# Fitting an antibody Fv to a DUF192 domain

A tryptophan on a β-strand was the landmark of this site on a DUF192 domain-containing protein from Halobacteria. Its neighbours included leucines, small polar residues and several basic side chains. Nothing here was measured: the structures were predicted, and each effect reflects a computed assessment of the interface.

Target sequence: MQLVHENRPIASTVEFADSFFEQSRGLMFRRSVPDDYALVFRFDEAERRSLHMLFVPFPIDALWIVDGEVTKHARLSGWTGLGWGTADTIVELPAGAADGVEEGDSVELVE

Starting Fv: VH: QITLKESGPTLVKPTQTLTLTCTVSGFSLTRSNVHWIRQPPGKALEWLGVILEDGLKLYNAAFMSRLTITKDNSKNQVVLTMNNMDPVDTATYYCARTHFEYGALAYWGQGTLVTVSS VL: DIQMTQSPSSLSASVGDRVTITCKASQDIYNELAWYQQKPGKAPKLLIYDATNRATGVPDRFSGSGYGTDFTFTISSLQPEDIATYFCQQHYGTPFTFGQGTKLEIK

The predicted pose of the binder on its target:
């Protein structure tokens, strides 16, 4: 399973936060994540969704996605980051992993 | 059609508690966040804090000991409470929210000037 | 807290001039910077988000550039209605912090 942007993998270690519990926890209390990591949140509807970085001690790249198209790309500070976007899918990656991904771009999960 | 409006006292005595209400229209507090920001006369804006759609509150550490933000989703109201007011707290107080697609503060109330003096 | 330092504090220019205002962050904020316009007695109006993107309805003469710690706001051809104070603001981390502002006047 890979997360792909313009035929380039941007993550090869993909984890899903599918339950309410997993979505509430997110990346909280982790010391670090692998360089090729992505955490994917999937929702039934596209809505405005905030992200906070409480108890996440490292910066991330965050993507808000509607129908496979990036609506917002943000770098969020460890501990203090706060961001918003419209999403049916949110992807959290290590800071730098989404460099080159622009709003309006497509991203997809590949086997 | 998104609007925010601050209301509350315009004059407060030192040591008293300030309570300001932000009344919102055109959006639901269950699906958006509301920030409080102030501007002392002739000075830079200061971010005070935010209440998120799920009720989580994040405060500026400089004000955290005397600041409370609450909301009533059914009344479309967000309330700022600031204890132990001092003349240095004289400012115009704004409520604001982010645009739905980007994190910058796109919608602002008109502001209310609060003067703290004897 | 991330400190935002603007230059200049005030600026006087003629209609049609190119105006440039700079903002420096005390640490790397990547592209997480906004620019606002504030007219006397009014709330701030968002002009630029994510350092370079114009907010909806903002005229093309307003632009932003920069990444990391050094940011520039430009009015390509100053109009009479552009008299205001302009602020930068970082939205990388809480507390969100603002520059002290640049007061722009028309000669």
């Amino acid at each position: 399973m890979q997360l792909v942007h313009e035929n380039r993998p941007i993550a090869s270690t993909v984890e899903f936060a599918d339950s309410f519990f997993e979505q509430s926890r997110g990346l909280m209390f982790r010391r670090s994540v692998p360089d090729d990591y992505a955490l994917v949140f999937r929702f039934d509807e596209a809505e405005r969704r905030s992200l906070h970085m409480l108890f996440v001690p490292f910066p991330i790249d965050a993507l808000w996605i509607v129908d496979g198209e990036v609506t917002k790309h943000a770098r969020l500070s460890g501990w203090t980051g706060l961001g918003w976007g419209t999403a049916d899918t949110i992807v959290e990656l290590p800071a730098g992993a989404a460099d080159g991904v622009e709003e309006g771009d497509s991203v997809e999960l590949v086997e | 059609q998104i609007t925010l409006k601050e209301s509350g006292p315009t004059l407060v005595k030192p040591t008293q508690t300030l309570t300001l209400t932000c009344t919102v229209s055109g959006f639901s507090l269950t699906r958006s966040n509301v920030h409080w920001i102030r501007q002392p006369p002739g000075k830079a804006l200061e971010w005070l804090g935010v209440i998120l759609e799920d009720g989580l509150k994040l405060y500026n550490a400089a004000f955290m000991s005397r600041l409370t933000i609450t909301k009533d989703n059914s009344k479309n109201q967000v309330v700022l409470t600031m204890n132990n007011m001092d003349p240095v707290d004289t400012a115009t107080y704004y409520c604001a929210r982010t645009h739905f697609e980007y994190g910058a503060l796109a919608y602002w109330g008109q502001g209310t000037l609060v003067t703290v003096s004897s | 807290d991330i400190q935002m330092t603007q230059s200049p504090s005030s600026l006087s220019a003629s209609v049609g001039d190119r105006v440039t205002i700079t903002c420096k962050a005390s640490q790397d904020i990547y592209n997480e910077l906004a620019w606002y316009q504030q007219k006397p007695g009014k709330a701030p109006k968002l002009l630029i988000y994510d350092a370079t993107n114009r907010a909806t309805g903002v005229p093309d003469r307003f632009s932003g550039s920069g990444y990391g710690t050094d940011f520039t706001f430009t009015i390509s051809s100053l109009q009479p209605e552009d008299i205001a104070t302009y602020f930068c603001q970082q939205h990388y981390g809480t507390p969100f912090t603002f520059g002290q502002g640049t007061k722009l006047e028309i000669k």

Numbering is sequential along each chain. Binder residues are marked VH or VL, and unmarked ones belong to the target. At the start, the tryptophan, Trp84, lay against VH Asn33, VH His35, VH Thr98 and VL Phe96.

## VL p.Tyr30Trp + VL p.Thr94Asn

In CDR-L1, VL Tyr30 rested against Arg75, while VL Thr94 in CDR-L3 hydrogen-bonded to the Thr80 backbone and touched Leu82. The predicted verdict was worse. No reliable pose emerged to implicate either mutation, and the starting design remained the incumbent.

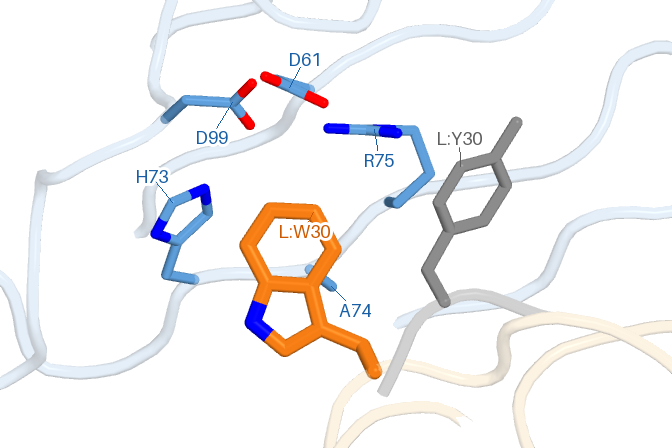
VL p.Tyr30Trp near Ala74 and Arg75, with the old side chain gray, the new one orange and target residues blue. In every panel, a dashed line is a polar contact in that particular model; the discussion ignores those that don't recur across predictions.

## VH p.Glu53Gln + VL p.Tyr92His

VH Glu53 in CDR-H2 hydrogen-bonded to the backbone and side chain of Ser50, and VL Tyr92 in CDR-L3 lay across Arg75, Leu76 and Ser77. Predicted binding was worse than the incumbent's. The candidate could not be placed confidently, so a poorer hold on Ser50 is only a conjecture.

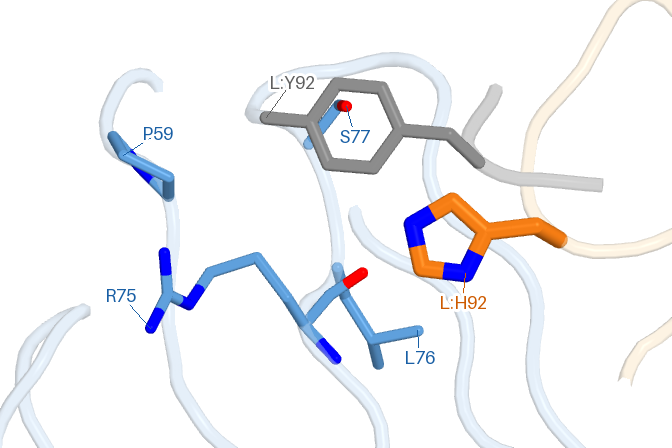
VL p.Tyr92His beside Arg75, Leu76 and Ser77.

## VH p.Leu58His + VL p.Asp50Pro

VH Leu58 in CDR-H2 met Leu54 and Leu82, and VL Asp50 in CDR-L2 formed a salt bridge with Lys72. The change hurt modelled binding. The pose was uncertain, but putting a polar ring against leucines and removing the lysine's partner could both have cost something.

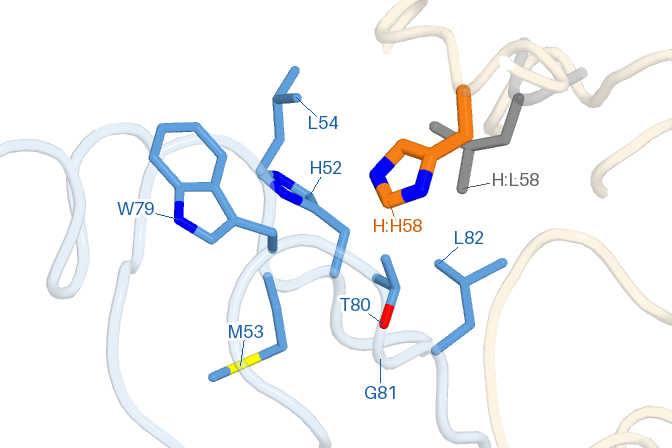
VH p.Leu58His near His52, Leu54 and Leu82.

## VH p.Thr98Asn

VH Thr98 in CDR-H3 leaned on Trp84. Asparagine made for a better predicted binder, which became the incumbent. It still touched Trp84, while VH Glu101 gained a hydrogen bond to Thr86 and VH His35 left the tryptophan. VL Asp50 lost both its Lys72 bridge and its unfavorable approach to Glu103. The benefit may have come from this wider resettling.

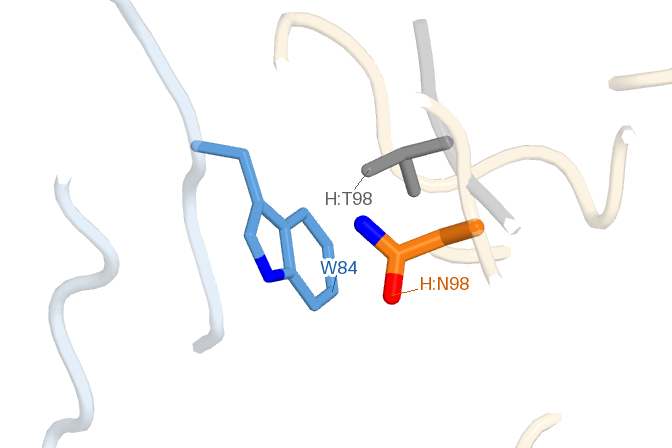
VH p.Thr98Asn beside Trp84.

## VH p.Val50Tyr + VL p.Asp50Tyr

VH Val50 in CDR-H2 grazed Leu82, and VL Asp50 now hardly reached Lys72. The computed call was far worse. There was no dependable pose, though two added rings may have needed more room than the interface offered.

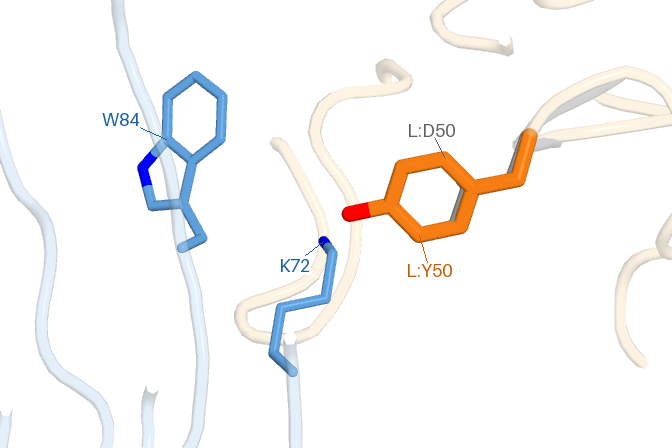
VL p.Asp50Tyr, laid onto the earlier design's pose, near Lys72 and Trp84.

## VH p.Phe100Glu

In CDR-H3, VH Phe100 lay against Arg48. With glutamate, expected binding fell below the incumbent's. The new side chain still touched Arg48 but formed no salt bridge with it, although VL Asp50 regained its bridge to Lys72. Aromatic packing was probably given up without a local ion pair in return.

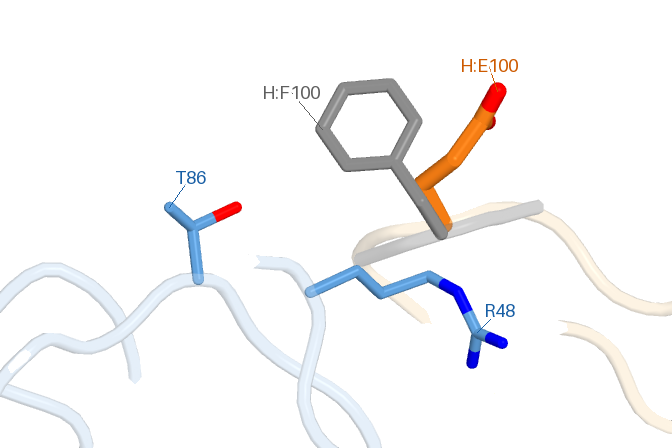
VH p.Phe100Glu with Arg48 and Thr86.

## VL p.Thr94Ser

VL Thr94 shared a main-chain hydrogen bond with Thr80 and contacted Leu82. The mutation badly hurt predicted binding and left no trustworthy pose. Serine lacks only a methyl group, which may have helped with packing or loop shape in this background, but the contacts did not explain so large an effect.

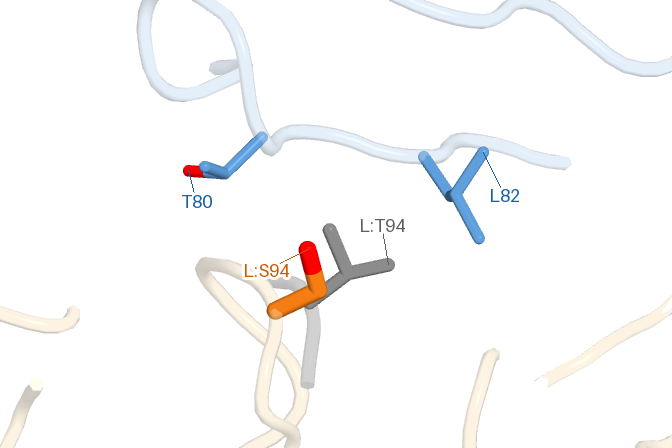
VL p.Thr94Ser beside Thr80 and Leu82.

## VH p.Gly103Leu + VL p.Thr94Ala

VH Gly103 in CDR-H3 only brushed Trp84, while VL Thr94 held Thr80 and Leu82. The pair made for an essentially unchanged binder in the prediction, and the incumbent stayed. VH Leu103 reached Leu82 and Trp84, whereas VL Ala94 kept the Thr80 backbone bond but lost Leu82. Packing gained by one chain may have offset packing lost by the other.

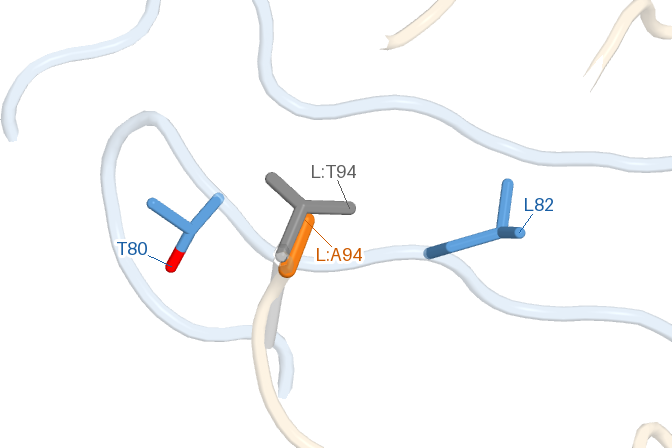
VL p.Thr94Ala with Thr80 and Leu82.

## VH p.Gly103Tyr

The same glycine at the edge of Trp84 became a tyrosine. The predicted call was far worse. No convincing pose was found, and I suspect the long, rigid ring could not be accommodated.

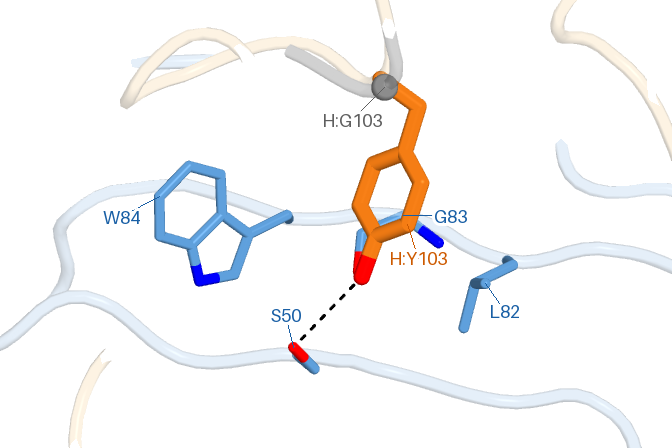
VH p.Gly103Tyr near Leu82, Gly83 and Trp84.

## VH p.Gly103Met + VL p.Glu32Gln

VH Gly103 scarcely met Trp84, and VL Glu32 in CDR-L1 made only glancing contact with Ala74. Modelled binding was better than the incumbent's, and both mutations were kept. VH Met103 stretched across Leu82, Gly83 and Trp84, and VL Gln32 hydrogen-bonded to the Arg75 backbone. The backbones of VH His99 and VH Phe100 also bonded to Trp84, as they had in the leucine candidate. A flexible, nonpolar side chain plausibly suited this strand, though the glutamine may share the credit.

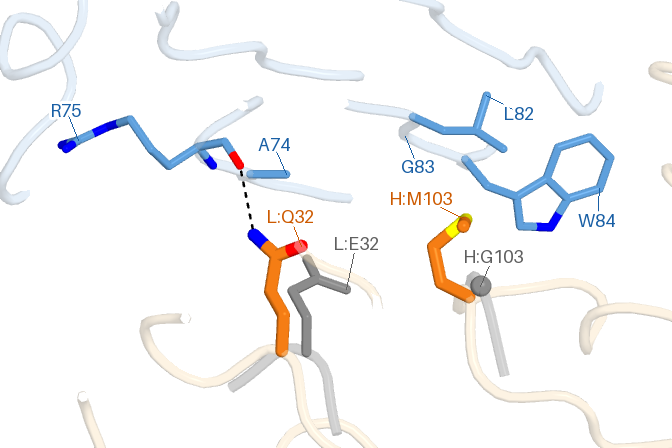
VH p.Gly103Met + VL p.Glu32Gln with Arg75, Leu82, Gly83 and Trp84.

## VH p.Ser32Asn + VH p.Leu58Phe

VH Ser32 in CDR-H1 skimmed Trp84, and VH Leu58 sat against Leu54 and Leu82. The change was predicted to hurt binding. VH Asn32 hydrogen-bonded to Arg48, but the positive VH Arg97 now lay near that arginine too. VH Phe58 traded Leu54 for His52, while VH Leu52 lost Leu82 and VH Leu56 lost Leu54. The larger ring may have disturbed the nonpolar face of CDR-H2.

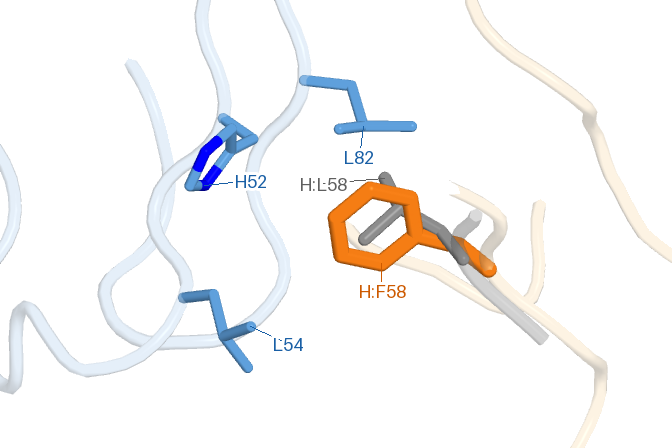
VH p.Leu58Phe among His52, Leu54 and Leu82.

## VH p.Glu53Tyr + VL p.Thr94Ile

VH Glu53 hydrogen-bonded to Ser50, and VL Thr94 to the Thr80 backbone. The pair made for a worse predicted binder. VH Tyr53 lay against Ser50 and Trp84 without the glutamate's bonds, whereas VL Ile94 kept the backbone bond and added packing against Thr80. Losing the polar hold on Ser50 seems the likelier cost, although neither mutation was tested alone.

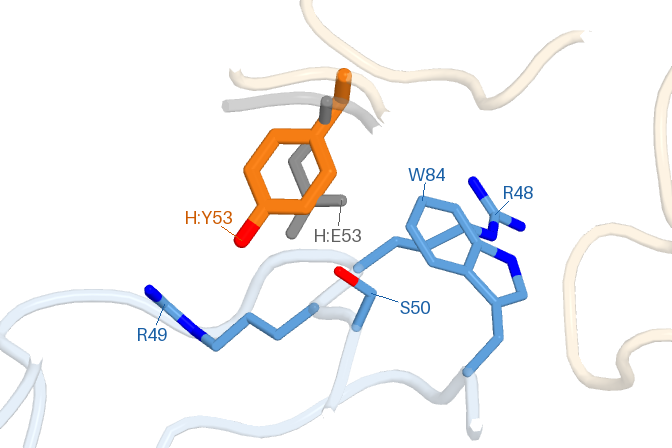
VH p.Glu53Tyr near Arg48, Ser50 and Trp84.

## VH p.Leu56Val + VH p.Phe100Asp

VH Leu56 in CDR-H2 touched His52 and Leu54, and VH Phe100 rested on Arg48 with its backbone bonded to Trp84. The computed verdict was better, and this candidate became the incumbent. VH Val56 retained only His52. VH Asp100 preserved the phenylalanine's contacts and added a salt bridge to Arg48, though VH Arg31 and VH Arg97 also came near that positive charge. The bridge, which glutamate had not made in an earlier background, probably helped, but the valine's share is unknown.

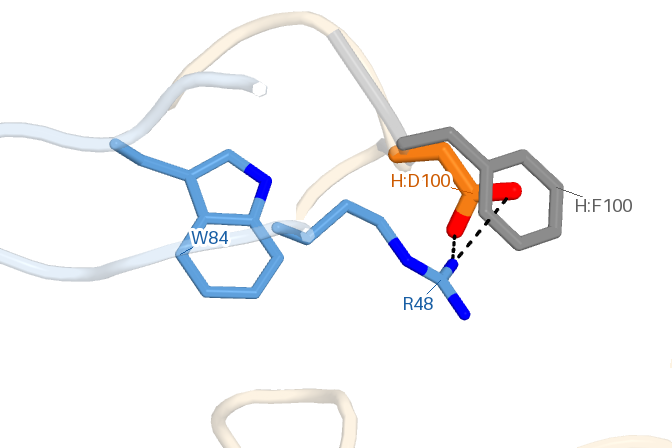
VH p.Phe100Asp with Arg48 and Trp84.

## VH p.Asp100Ile + VH p.Glu101Trp

VH Asp100 paired with Arg48, and the backbone of neighbouring VH Glu101 bonded to Lys72. Predicted binding was weaker than the incumbent's. VH Ile100 still touched Arg48 but could not form a salt bridge, and VH Trp101 lay against Thr86 without the Lys72 bond. Nonpolar bulk was apparently a poor exchange for polar contacts with these basic residues.

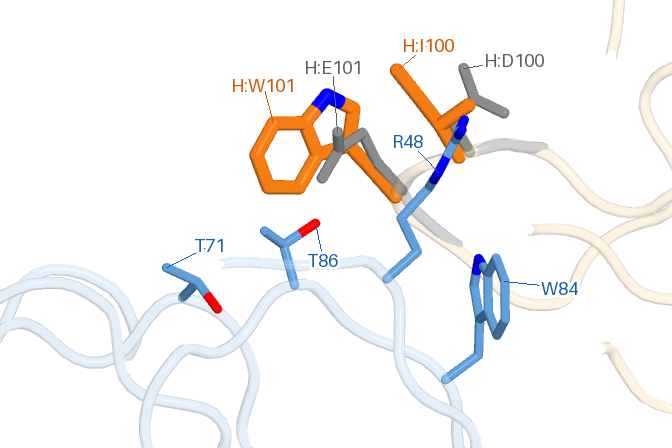
VH p.Asp100Ile + VH p.Glu101Trp near Arg48, Trp84 and Thr86.

## VH p.Asn98His + VL p.Tyr92Asp

VH Asn98 by now only grazed Trp84, while VL Tyr92 covered Arg75 and Ser77. The change severely hurt computed binding. VH His98 pressed against Trp84 and VL Asp92 hydrogen-bonded to Ser77, but the bonds from VH His99 to Trp84 and from VL Tyr30 to Arg75 disappeared. Both mutations may have unsettled their neighbours, though the contacts did not fully account for the drop.

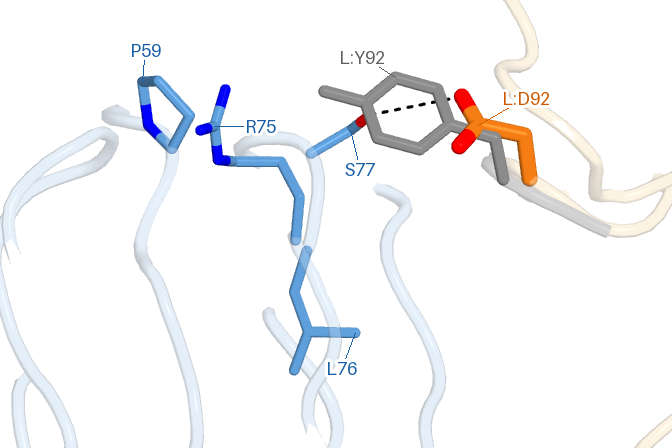
VL p.Tyr92Asp beside Arg75 and Ser77.

## VH p.Tyr102Ser + VL p.Tyr92His

VH Tyr102 in CDR-H3 made marginal contact with Lys72 and Trp84, and VL Tyr92 still lay over Arg75 and Ser77. The pair made for a better modelled binder and was carried forward. VH Ser102 remained peripheral, while VL His92 hydrogen-bonded to Ser77. VL Thr94 regained Leu82 and its side-chain bond to the Thr80 backbone, although VL Gln32 lost its Arg75 bond.

CDR-L3 may have seated better. Still, aspartate had also bonded to Ser77, and this histidine had fared worse alongside VH p.Glu53Gln, so the accompanying mutation or background probably mattered.

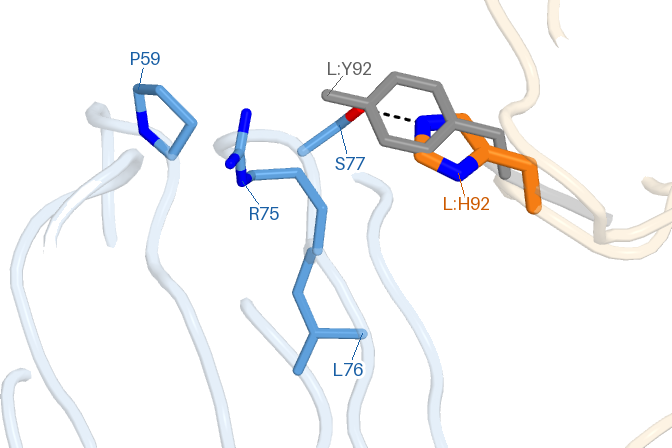
VL p.Tyr92His with Pro59, Arg75, Leu76 and Ser77.

## VH p.Asn98Thr + VH p.Ala104Ser

In CDR-H3, VH Asn98 brushed Trp84 and VH Ala104 had no consistent target contact. The predicted call was no real difference, so the incumbent stayed. The replacements were equally peripheral, and VL Thr94 lost Leu82. Asparagine's earlier advantage may have faded as the loop changed, unless the serine compensated for its removal.

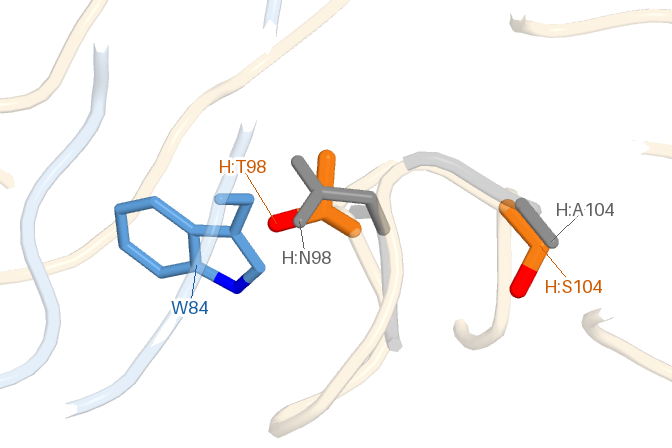
VH p.Asn98Thr + VH p.Ala104Ser with Trp84.

## The resulting Fv and the target's preferences

The best design came from VH p.Tyr102Ser + VL p.Tyr92His and was predicted to bind far better than the start, with a confidently modelled interface. It also carried VH p.Leu56Val + VH p.Thr98Asn + VH p.Phe100Asp + VH p.Gly103Met + VL p.Glu32Gln.

Final Fv: VH: QITLKESGPTLVKPTQTLTLTCTVSGFSLTRSNVHWIRQPPGKALEWLGVILEDGVKLYNAAFMSRLTITKDNSKNQVVLTMNNMDPVDTATYYCARNHDESMALAYWGQGTLVTVSS VL: DIQMTQSPSSLSASVGDRVTITCKASQDIYNQLAWYQQKPGKAPKLLIYDATNRATGVPDRFSGSGYGTDFTFTISSLQPEDIATYFCQQHHGTPFTFGQGTKLEIK

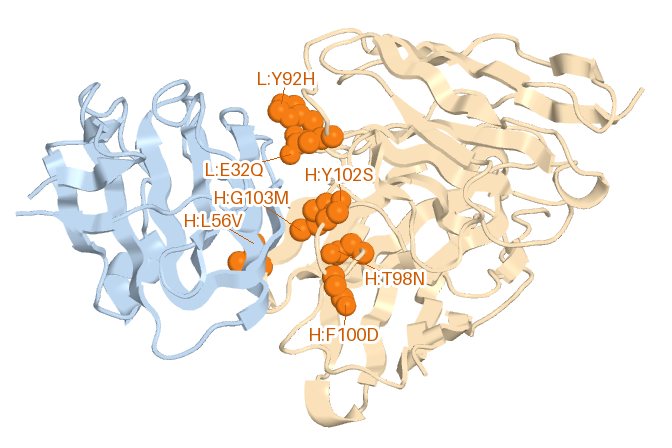
The whole final complex, with the target pale blue, the binder pale orange and side chains that differ from the start as orange spheres.

The predictions favored well-fitted nonpolar packing over Leu82 and Trp84. That meant flexible methionine at VH 103, supported by CDR-H3 backbone bonds to the tryptophan, with VH Asn33 against Trp84 and VL Phe96 against Leu82. Aliphatic side chains at VH 52, VH 56 and VH 58 covered the patch of His52, Leu54 and Leu82.

Around that core, they favored polar partners: aspartate at VH 100 for Arg48, glutamate at VH 53 for Ser50, and threonine at VL 94 for the Thr80 backbone. VH Arg31 and VL Asp50 supplied salt bridges to Glu47 and Lys72, and VL Tyr30 held Arg75. Histidine at VL 92, facing Ser77, was favored in company with a small serine at VH 102.

The clearest things to avoid, each predicted to weaken binding on its own, were tyrosine at VH 103, serine at VL 94 and glutamate at VH 100. Most other preferences rested on paired mutations and are less certain, but every candidate that introduced tyrosine, phenylalanine or tryptophan was predicted to bind worse.